Substitutions in a minibinder against GrpE

The target is the nucleotide exchange factor GrpE from an unclassified Sphaerospermopsis.

Target sequence: MIKRVSIVRHKLISRFNQGVRSQEWGFSTAKPYPVDVIAKALRALLDYLENNPNPSPEFIERLPRSVSAVNRKFLSVLGKRQLIPIELESQEPDFNLCRVVDREERTDVPDQTITKIVRRGFRWGEKIIRPKEVITAKPVV

Starting binder sequence: EEEEEEEEEEEEELIEQLKEVVETVGDKMEEAFDKVMEAIKSGASNSEIVAAAKDYIKVVLDAIEKDHDILQ

This is the structural model for those sequences.
């Protein structure tokens, strides 16, 4: 029983980690994972901000770019582990990938056009972990 | 038989962990990210922008801690 549980966890974890190693670095088991690099940098940044409550205007100007880079890197880490945001190729919902959570009256787009993303969807490989939650247009009565 | 049942239980556990990751990254991080961008866009004070940035950093660090096994 314990051996079988360990084998299954090992298979799942091994498949998960394999994508990271094959895509980023050749091989070095001593290298930190990307999420640890992100965490270390963020702890340093947090410490800086706690000790510097009035950072320079140049620092403030760079924040949008820095925060966006952290977001993109974190999503990239998830993607290497096959956890990927669901992206739609059109403005019409694919009901295999989307859940319509509300409808709103619109006159500028066709009926059933996606007008808002309420919540991102995610898939793990081919499995839907959570559908994309959207609002679609309905005609004005 | 018994091995298949245990594999299904382990896969279900992994899927539940992935749902938590989705909530921390897909929801909490996005909300905190948007608050940073809104503060900057609206011309909030530097102290308000710094506070939003610190909150975003804490949300990301919390996500890394909670989802450590999945993210490594």
């Amino acid at each position: 029983m314990i051996k079988r549980v360990s084998i299954v966890r090992h298979k799942l974890i091994s498949r998960f980690n394999q994508g990271v190693r094959s895509q980023e670095w050749g091989f070095s088991t001593a290298k930190p994972y990307p999420v640890d690099v992100i965490a270390k940098a963020l702890r340093a940044l947090l410490d800086y901000l706690e000790n510097n409550p009035n950072p320079s205007p140049e620092f403030i100007e760079r924040l949008p770019r820095s925060v966006s880079a952290v977001n993109r890197k974190f999503l990239s880490v998830l993607g290497k582990r096959q956890l990927i945001p669901i992206e739609l190729e059109s403005q019409e919902p694919d009901f295999n990938l989307c859940r319509v959570v509300d409808r709103e009256e619109r006159t500028d787009v066709p009926d059933q056009t996606i007008t808002k993303i309420v919540r991102r969807g995610f898939r793990w490989g081919e499995k839907i972990i959570r559908p994309k939650e959207v609002i679609t247009a309905k005609p004005v009565v | 038989e018994e091995e298949e049942e245990e594999e299904e239980e382990e896969e279900e556990e992994l899927i539940e962990q992935l749902k938590e990751v989705v909530e921390t990254v897909g929801d909490k991080m996005e909300e905190a990210f948007d608050k940073v961008m809104e503060a900057i866009k609206s011309g909030a004070s530097n102290s308000e922008i710094v506070a939003a940035a610190k909150d975003y950093i804490k949300v990301v660090l919390d996500a890394i801690e909670k989802d450590h096994d999945i993210l490594q």

Every structure here, and every gain, loss or tie, is computed rather than measured.

1. Is Asp27Glu/Leu71Arg in the binder predicted to be deleterious to binding? Prediction: Yes, severely, so the starting design remains the parent sequence. Position 27 loses its salt bridges to target Arg119 and Arg130, position 71 leaves target Val35, Phe74 and Arg81, and the binder shifts. Arginine may suit leucine's nonpolar site poorly, but this trial cannot separate the substitutions.

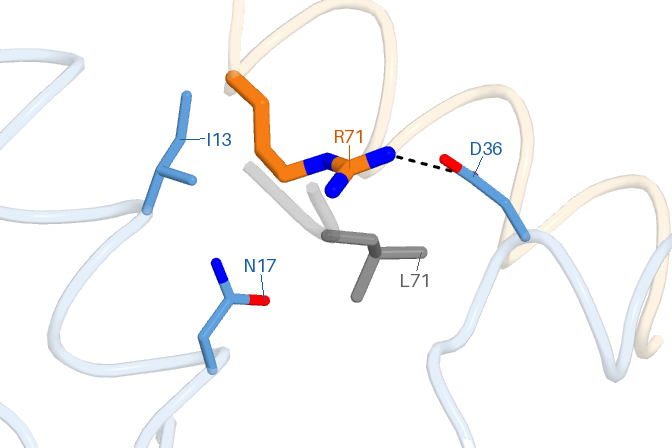
Leu71Arg near target Ile13, Asn17 and Asp36, with the old binder overlaid on the new pose, the old side chain gray, the new one orange and target residues blue. Each close-up shows one of several predicted models, with close polar atoms joined by dashes; some don't hold up in repeat predictions, and the text doesn't count them.

2. Is the Glu23Val/Asp27Glu/Glu65Leu variant expected to bind worse than the parent sequence? Prediction: No, they are comparable, and the parent stays. Glu27 keeps the salt bridges to target Arg119 and Arg130, while Val23 and Leu65 make no lasting contact. This points toward Leu71Arg as the main problem in trial 1.

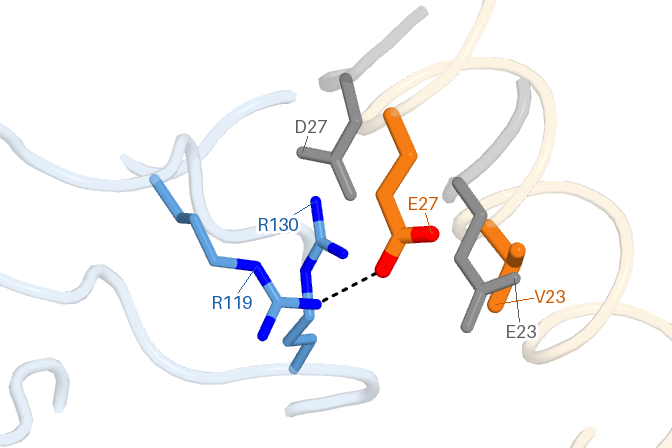
Asp27Glu and Glu23Val with target Arg119 and Arg130.

3. In the model, does Glu23Asp/Val25Ala/Phe33Leu tighten or loosen the complex? Prediction: Neither, and the parent is kept. Asp23 gains salt bridges to target Arg119 and Arg130. The smaller Ala25 and Leu33 give up target Leu78 and Ser68 respectively, but keep their other partners. The gains and losses may offset each other.

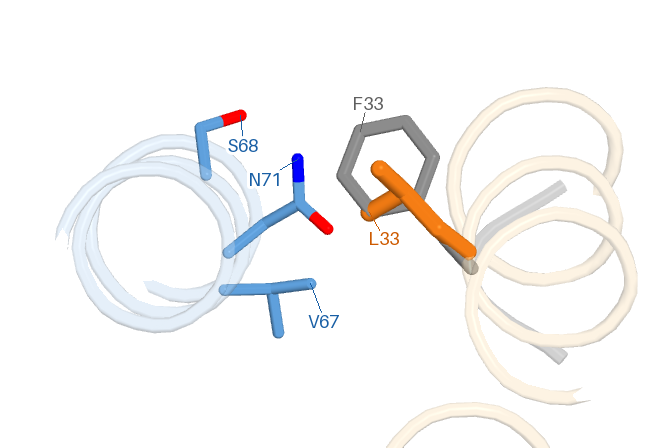
Phe33Leu with target Val67, Ser68 and Asn71.

4. Does Val50Thr/Leu61Tyr compromise modelled recognition of the target? Prediction: No, recognition is about the same, and neither substitution is kept. Thr50 holds target Leu49 but loses Pro55. Tyr61 still lies against target Ala39 and Leu42 and trades Arg43 for Phe16, suggesting room for an aromatic ring.

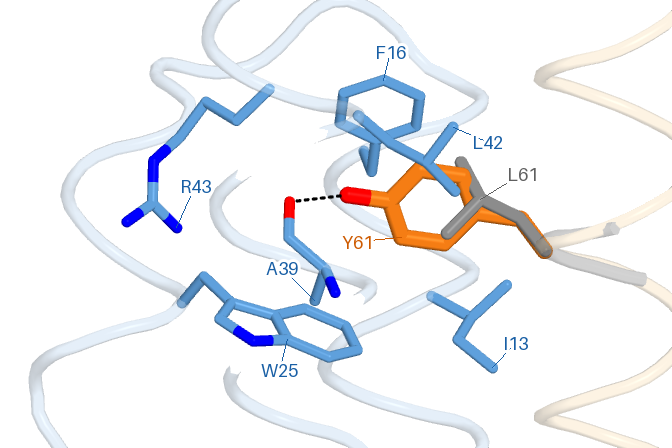
Leu61Tyr with target Phe16, Ala39, Leu42 and Arg43, the old binder overlaid on the new pose.

5. Does the Asn46Asp/Leu71Val variant show enhanced predicted affinity over the parent sequence? Prediction: No, it is comparable, so the parent stands. Position 46 only grazes target Ile60 either way. Val71 keeps target Phe74 but loses Val35 and the backbone hydrogen bond to Arg81, so a smaller nonpolar residue seems adequate here.

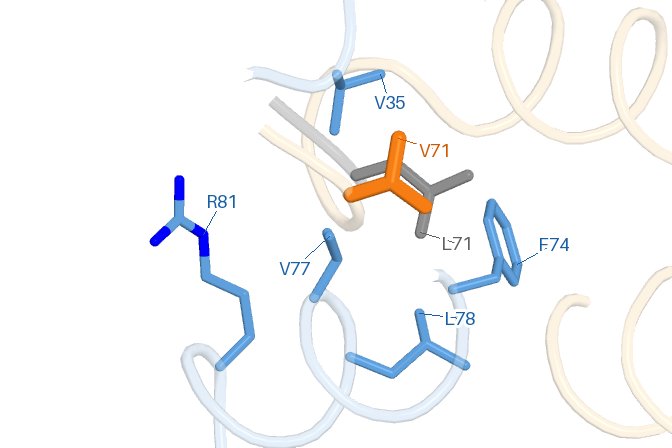
Leu71Val with target Val35, Phe74 and Arg81.

6. Is the Phe33Tyr/Leu61Ala/Leu71Val variant a stronger binder in the model? Prediction: No, it is far weaker and is discarded. Tyr33 adds a hydrogen bond to target Ser68, but Ala61 no longer reaches target Ala39 and Val71 leaves target Phe74. Since Leu71Val is tolerated in trial 5, the cost may come from lost bulk at 61, the new hydroxyl at 33, or the combination.

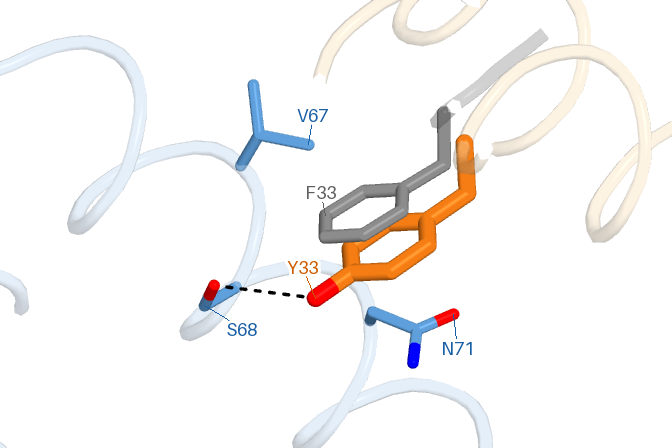
Phe33Tyr with target Val67, Ser68 and Asn71.

7. Is Glu7Thr/Gly26Ile deleterious to computed binding? Prediction: No, it is neutral, and the parent is unchanged. Position 7 stays out of contact. Ile26 rests against target Leu78 and Phe122, where glycine offered little, but binder Val21 and Val25 lose target Leu83 and Leu78 respectively. The new packing may simply replace the old.

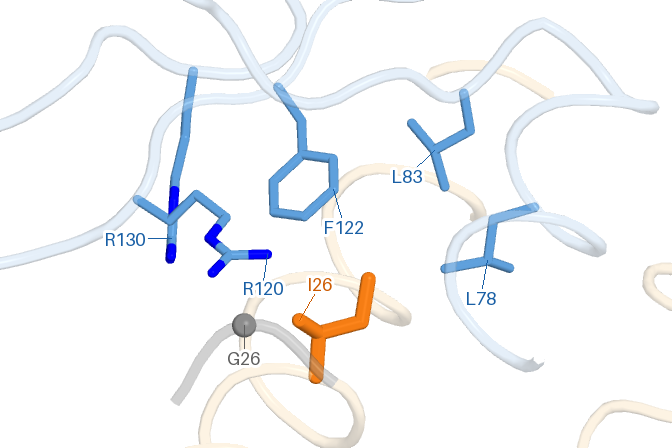
Gly26Ile with target Leu78, Leu83 and Phe122.

8. Is the Val22Leu/Tyr56Glu variant predicted to bind worse than the parent sequence? Prediction: Yes, worse, and it is dropped. Leu22 retains target Leu83 and Phe122, though not Arg130. Tyr56 covers target Val67 and Val70 and hydrogen-bonds to Asn71, whereas Glu56 does neither. Replacing that ring with a charge is the likelier cause, though it is not isolated.

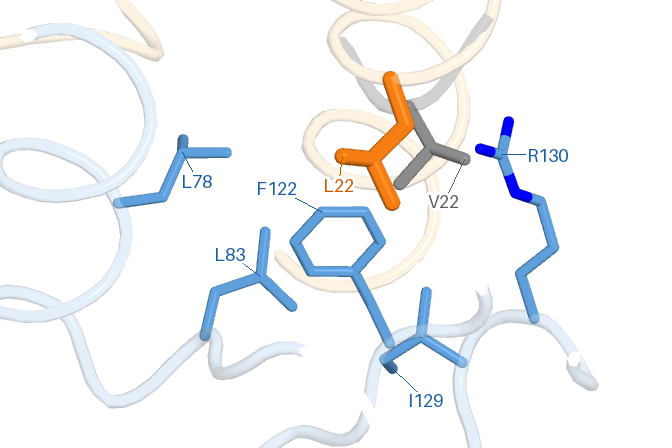
Val22Leu with target Leu83, Phe122 and Arg130.

9. Does Met37Ile/Ile40Val/Asn46Thr tighten or loosen the modelled complex? Prediction: It tightens the complex, and this variant becomes the parent sequence. Ile37 and Val40 stay on target Pro64, position 37 gives up target Val67, and Thr46 brushes target Ile60 and the Pro53 to Pro55 loop. These contacts hardly explain the gain. The effect may be indirect, since binder Tyr56 now nestles against target Asn71 and hydrogen-bonds to the backbone of Val67.

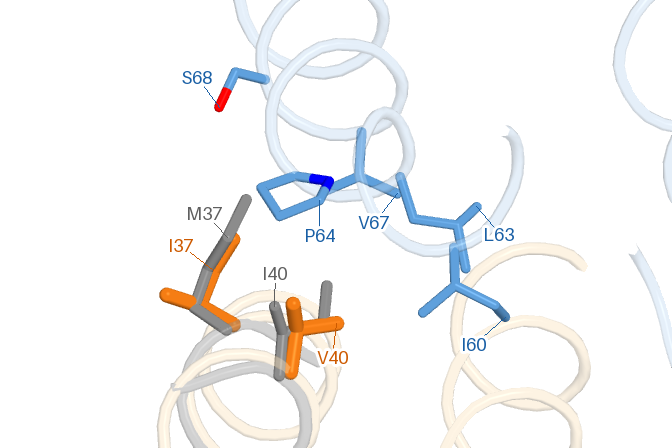
Met37Ile and Ile40Val with target Ile60, Pro64 and Val67.

10. Does Ile37Lys/Lys58Glu/Leu71Phe compromise predicted recognition of the target? Prediction: Yes, recognition suffers, and the parent is retained. Lys37 only skims target Pro64, Glu58 loses the contact lysine made with target Leu46, and Phe71 keeps target Val35, Phe74 and Leu78 but not Val77. Each position sheds nonpolar contact, so any could contribute.

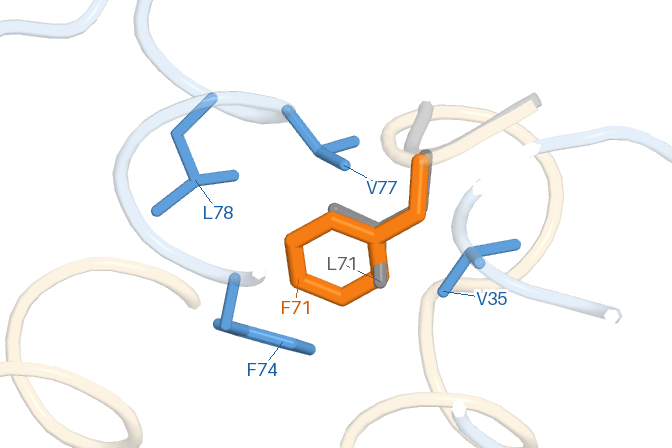
Leu71Phe with target Val35, Phe74, Val77 and Leu78, the old binder overlaid on the new pose.

11. Does the Val21Ile/Val22Arg/Met29Tyr variant show enhanced computed affinity over the parent sequence? Prediction: No, it is greatly diminished, and the variant is set aside. In the parent, these positions cover target Phe74, Leu78, Leu83 and Phe122. The variant cannot be placed reliably, so its contacts are unknown. One possibility is that Arg22 brings a positive charge into a nonpolar site beside target Arg130.

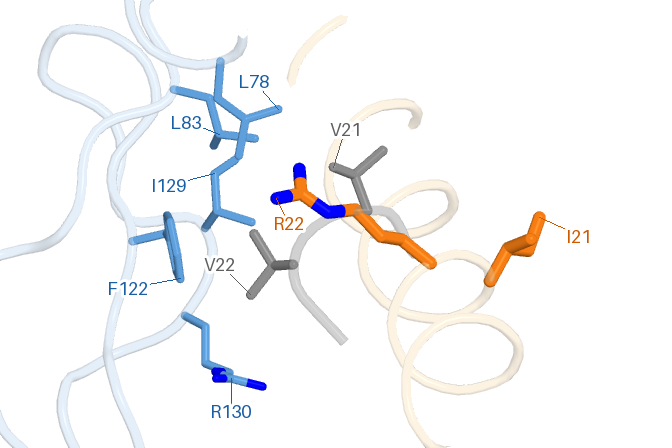
Val22Arg and Val21Ile overlaid on the parent's pose, with target Leu78, Leu83, Phe122 and Arg130.

12. Is the Asp27Glu/Met29Ile variant expected to be a stronger binder? Prediction: No, it is weaker and is not kept. Glu27 still pairs with target Arg119 and Arg130, and Ile29 still meets target Phe74. Elsewhere, binder Leu18, Tyr56 and Val60 each lose an interaction. Given trial 2, the branched Ile29 may be disturbing the fit, but the local contacts do not settle this.

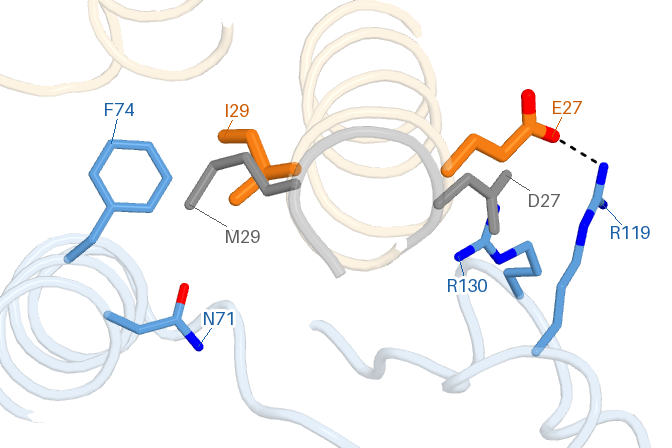
Asp27Glu and Met29Ile with target Asn71, Phe74, Arg119 and Arg130.

13. Is Glu11Met/Ile64Leu deleterious to binding in the model? Prediction: No, it is neutral, and the parent carries on. Met11 touches target Trp124 as glutamate did, and Leu64 sits among target Val35, Ile38, Ala39 and Phe74 as isoleucine did. That pocket appears to accept either of these similarly sized aliphatic residues.

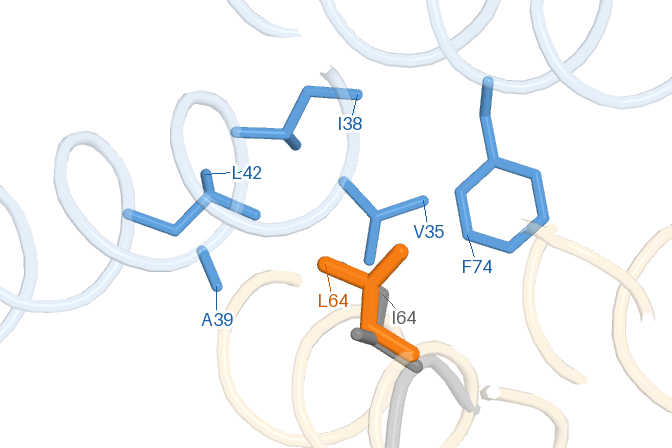
Ile64Leu with target Val35, Ile38, Ala39 and Phe74.

14. Is the Tyr56Ile/Lys58Tyr/Ile64Trp variant computed to bind worse than the parent sequence? Prediction: Yes, much worse, and it is rejected. Ile56 loses the tyrosine's hold on target Val67, Val70 and Asn71. Trp64 loses target Ile38 and Phe74, and binder Leu14 and Leu18 come off target Trp124. New hydrogen bonds, from Tyr58 to target Glu50 and from Trp64 to the target's Val35 backbone, do not compensate. Removing Tyr56 is again a suspect, as is tryptophan's bulk.

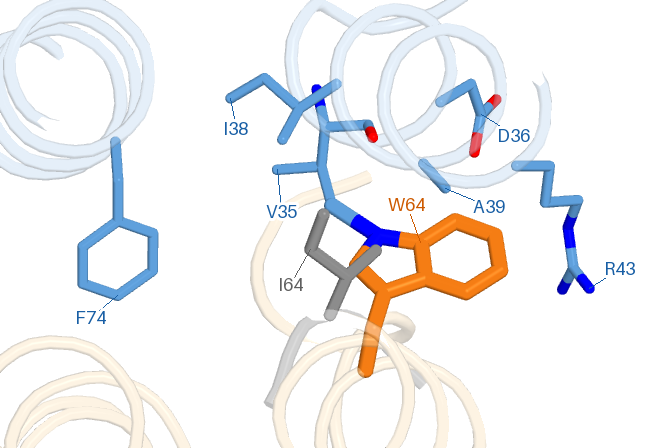
Ile64Trp with target Val35, Ile38, Ala39 and Phe74.

15. In the model, does Leu18Asp/Val21Glu tighten or loosen the complex? Prediction: It loosens the complex greatly, so the parent stays. Leu18 lies on target Trp124 and Ile129, and Val21 on target Leu78 and Leu83. The acidic replacements abandon this packing and the binder moves, probably because carboxylates are costly to bury against a hydrophobic surface.

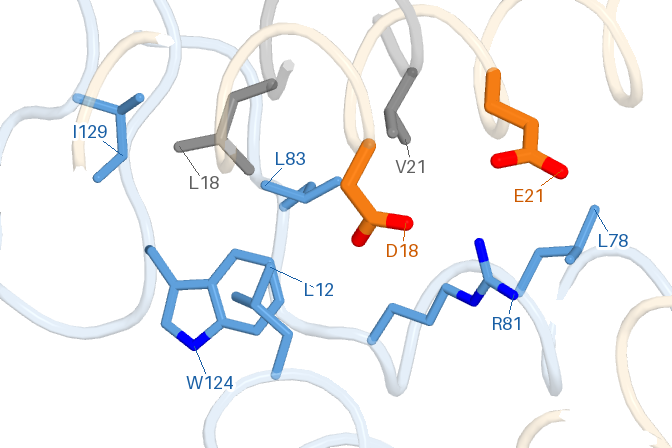
Leu18Asp and Val21Glu with target Leu78, Leu83, Trp124 and Ile129.

16. Does Asp67Tyr/His68Tyr compromise modelled recognition of the target? Prediction: No, recognition improves, and the variant becomes the parent sequence. Asp67 has no stable partner, but Tyr67 lies against target Val35, Val77, Leu78 and Arg81 and hydrogen-bonds to that arginine. Tyr68 preserves histidine's hydrogen bond to target Asp36 and adds contact with Val35. Tyrosine's ring and hydroxyl plausibly suit this mixed nonpolar and charged surface, though neither substitution is tested alone.

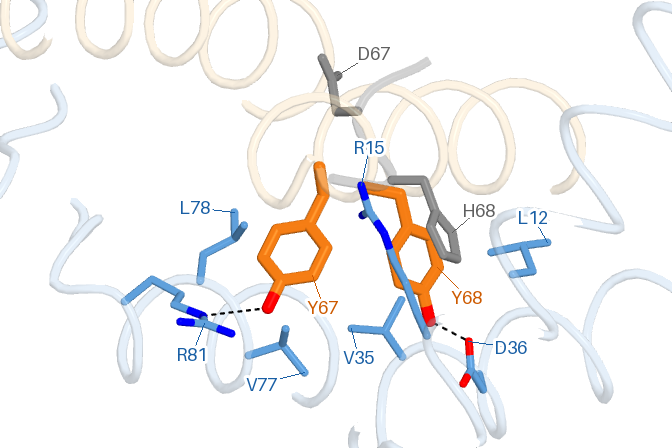
Asp67Tyr and His68Tyr with target Val35, Asp36, Val77, Leu78 and Arg81, the old binder overlaid on the new pose.

17. Does the Glu11Lys/Asp27Ser/Val60Phe variant show enhanced predicted affinity over the parent sequence? Prediction: No, it is sharply diminished, and the variant is dropped. Ser27 forfeits the salt bridges to target Arg119 and Arg130. Lys11 reaches target Trp124 and Phe60 adds target Ile38 and Phe74, yet the binder shifts and its Leu18, Val21 and Val25 lose contacts. The missing charge, crowding by the ring, or both may be responsible.

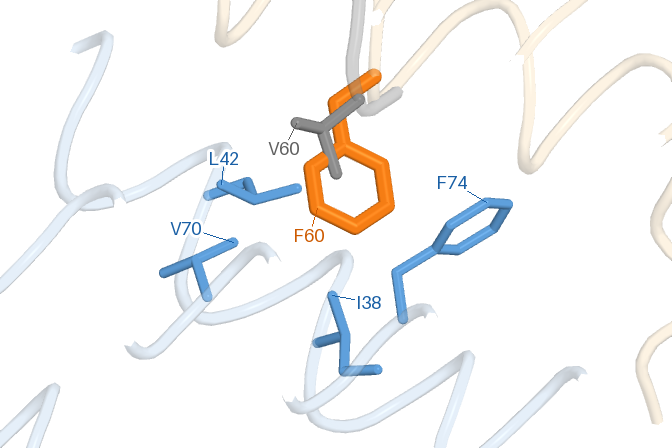
Val60Phe with target Ile38, Leu42, Val70 and Phe74.

18. Is the Ile15Phe/Gln72Gly variant predicted to be a stronger binder? Prediction: No, it binds about as well, and the parent is kept. Phe15 retains target Lys127 and Ile129 and adds Ile128, while Gly72 replaces an unengaged glutamine and merely grazes target Arg81. Both positions seem tolerant of these changes.

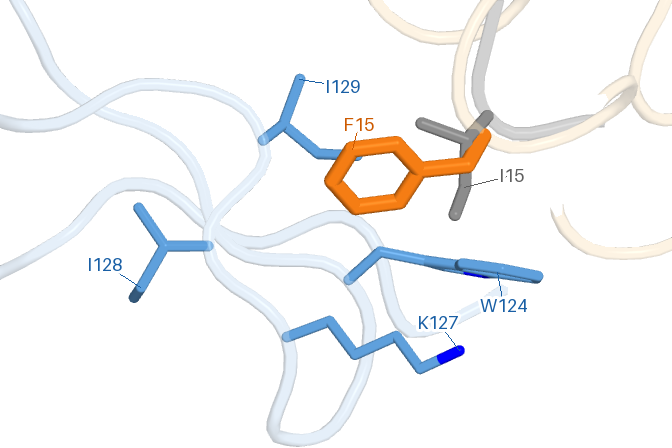
Ile15Phe with target Trp124, Lys127, Ile128 and Ile129.

The best design comes from trial 16 and carries Met37Ile/Ile40Val/Asn46Thr/Asp67Tyr/His68Tyr. It is predicted to bind far better than the starting design, with a confidently modelled interface.

Final binder sequence: EEEEEEEEEEEEELIEQLKEVVETVGDKMEEAFDKVIEAVKSGASTSEIVAAAKDYIKVVLDAIEKYYDILQ

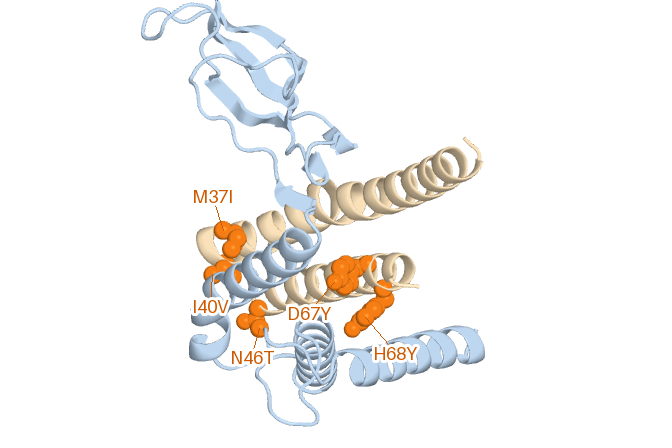
The whole final complex, with the target pale blue, the binder pale orange and side chains that differ from the start as orange spheres.

Against this target, the predictions favor a long hydrophobic face spread over both binder helices. On the first, Leu14, Ile15, Leu18, Val21 and Val22 cover the target's Leu78, Leu83, Phe122, Trp124 and Ile129, while binder Val25 and Met29 meet target Phe74. An acidic residue at 27, most safely aspartate, pairs with target Arg119 and Arg130. Binder Ile37 and Val40, both on target Pro64, are favored as a set with Thr46.

On the second helix, the predictions favor tyrosine at 56 against target Val67, Val70 and Asn71, and medium-sized nonpolar residues at 57, 60, 61 and 64 along the target helix from Val35 to Leu46. Tyrosines at 67 and 68 supply packing around target Val35 and hydrogen bonds to Arg81 and Asp36. The binder appears to tolerate phenylalanine at 15, tyrosine at 61 and leucine at 64.

The predictions disfavor variants with charges at binder positions 18, 21, 22, 37, 56 or 71, large rings at 60 or 64, alanine at 61, or no acid at 27. Each of these comes alongside other substitutions, so the individual cautions are inferences. New contacts appear most useful when the existing packing along both helices is largely preserved.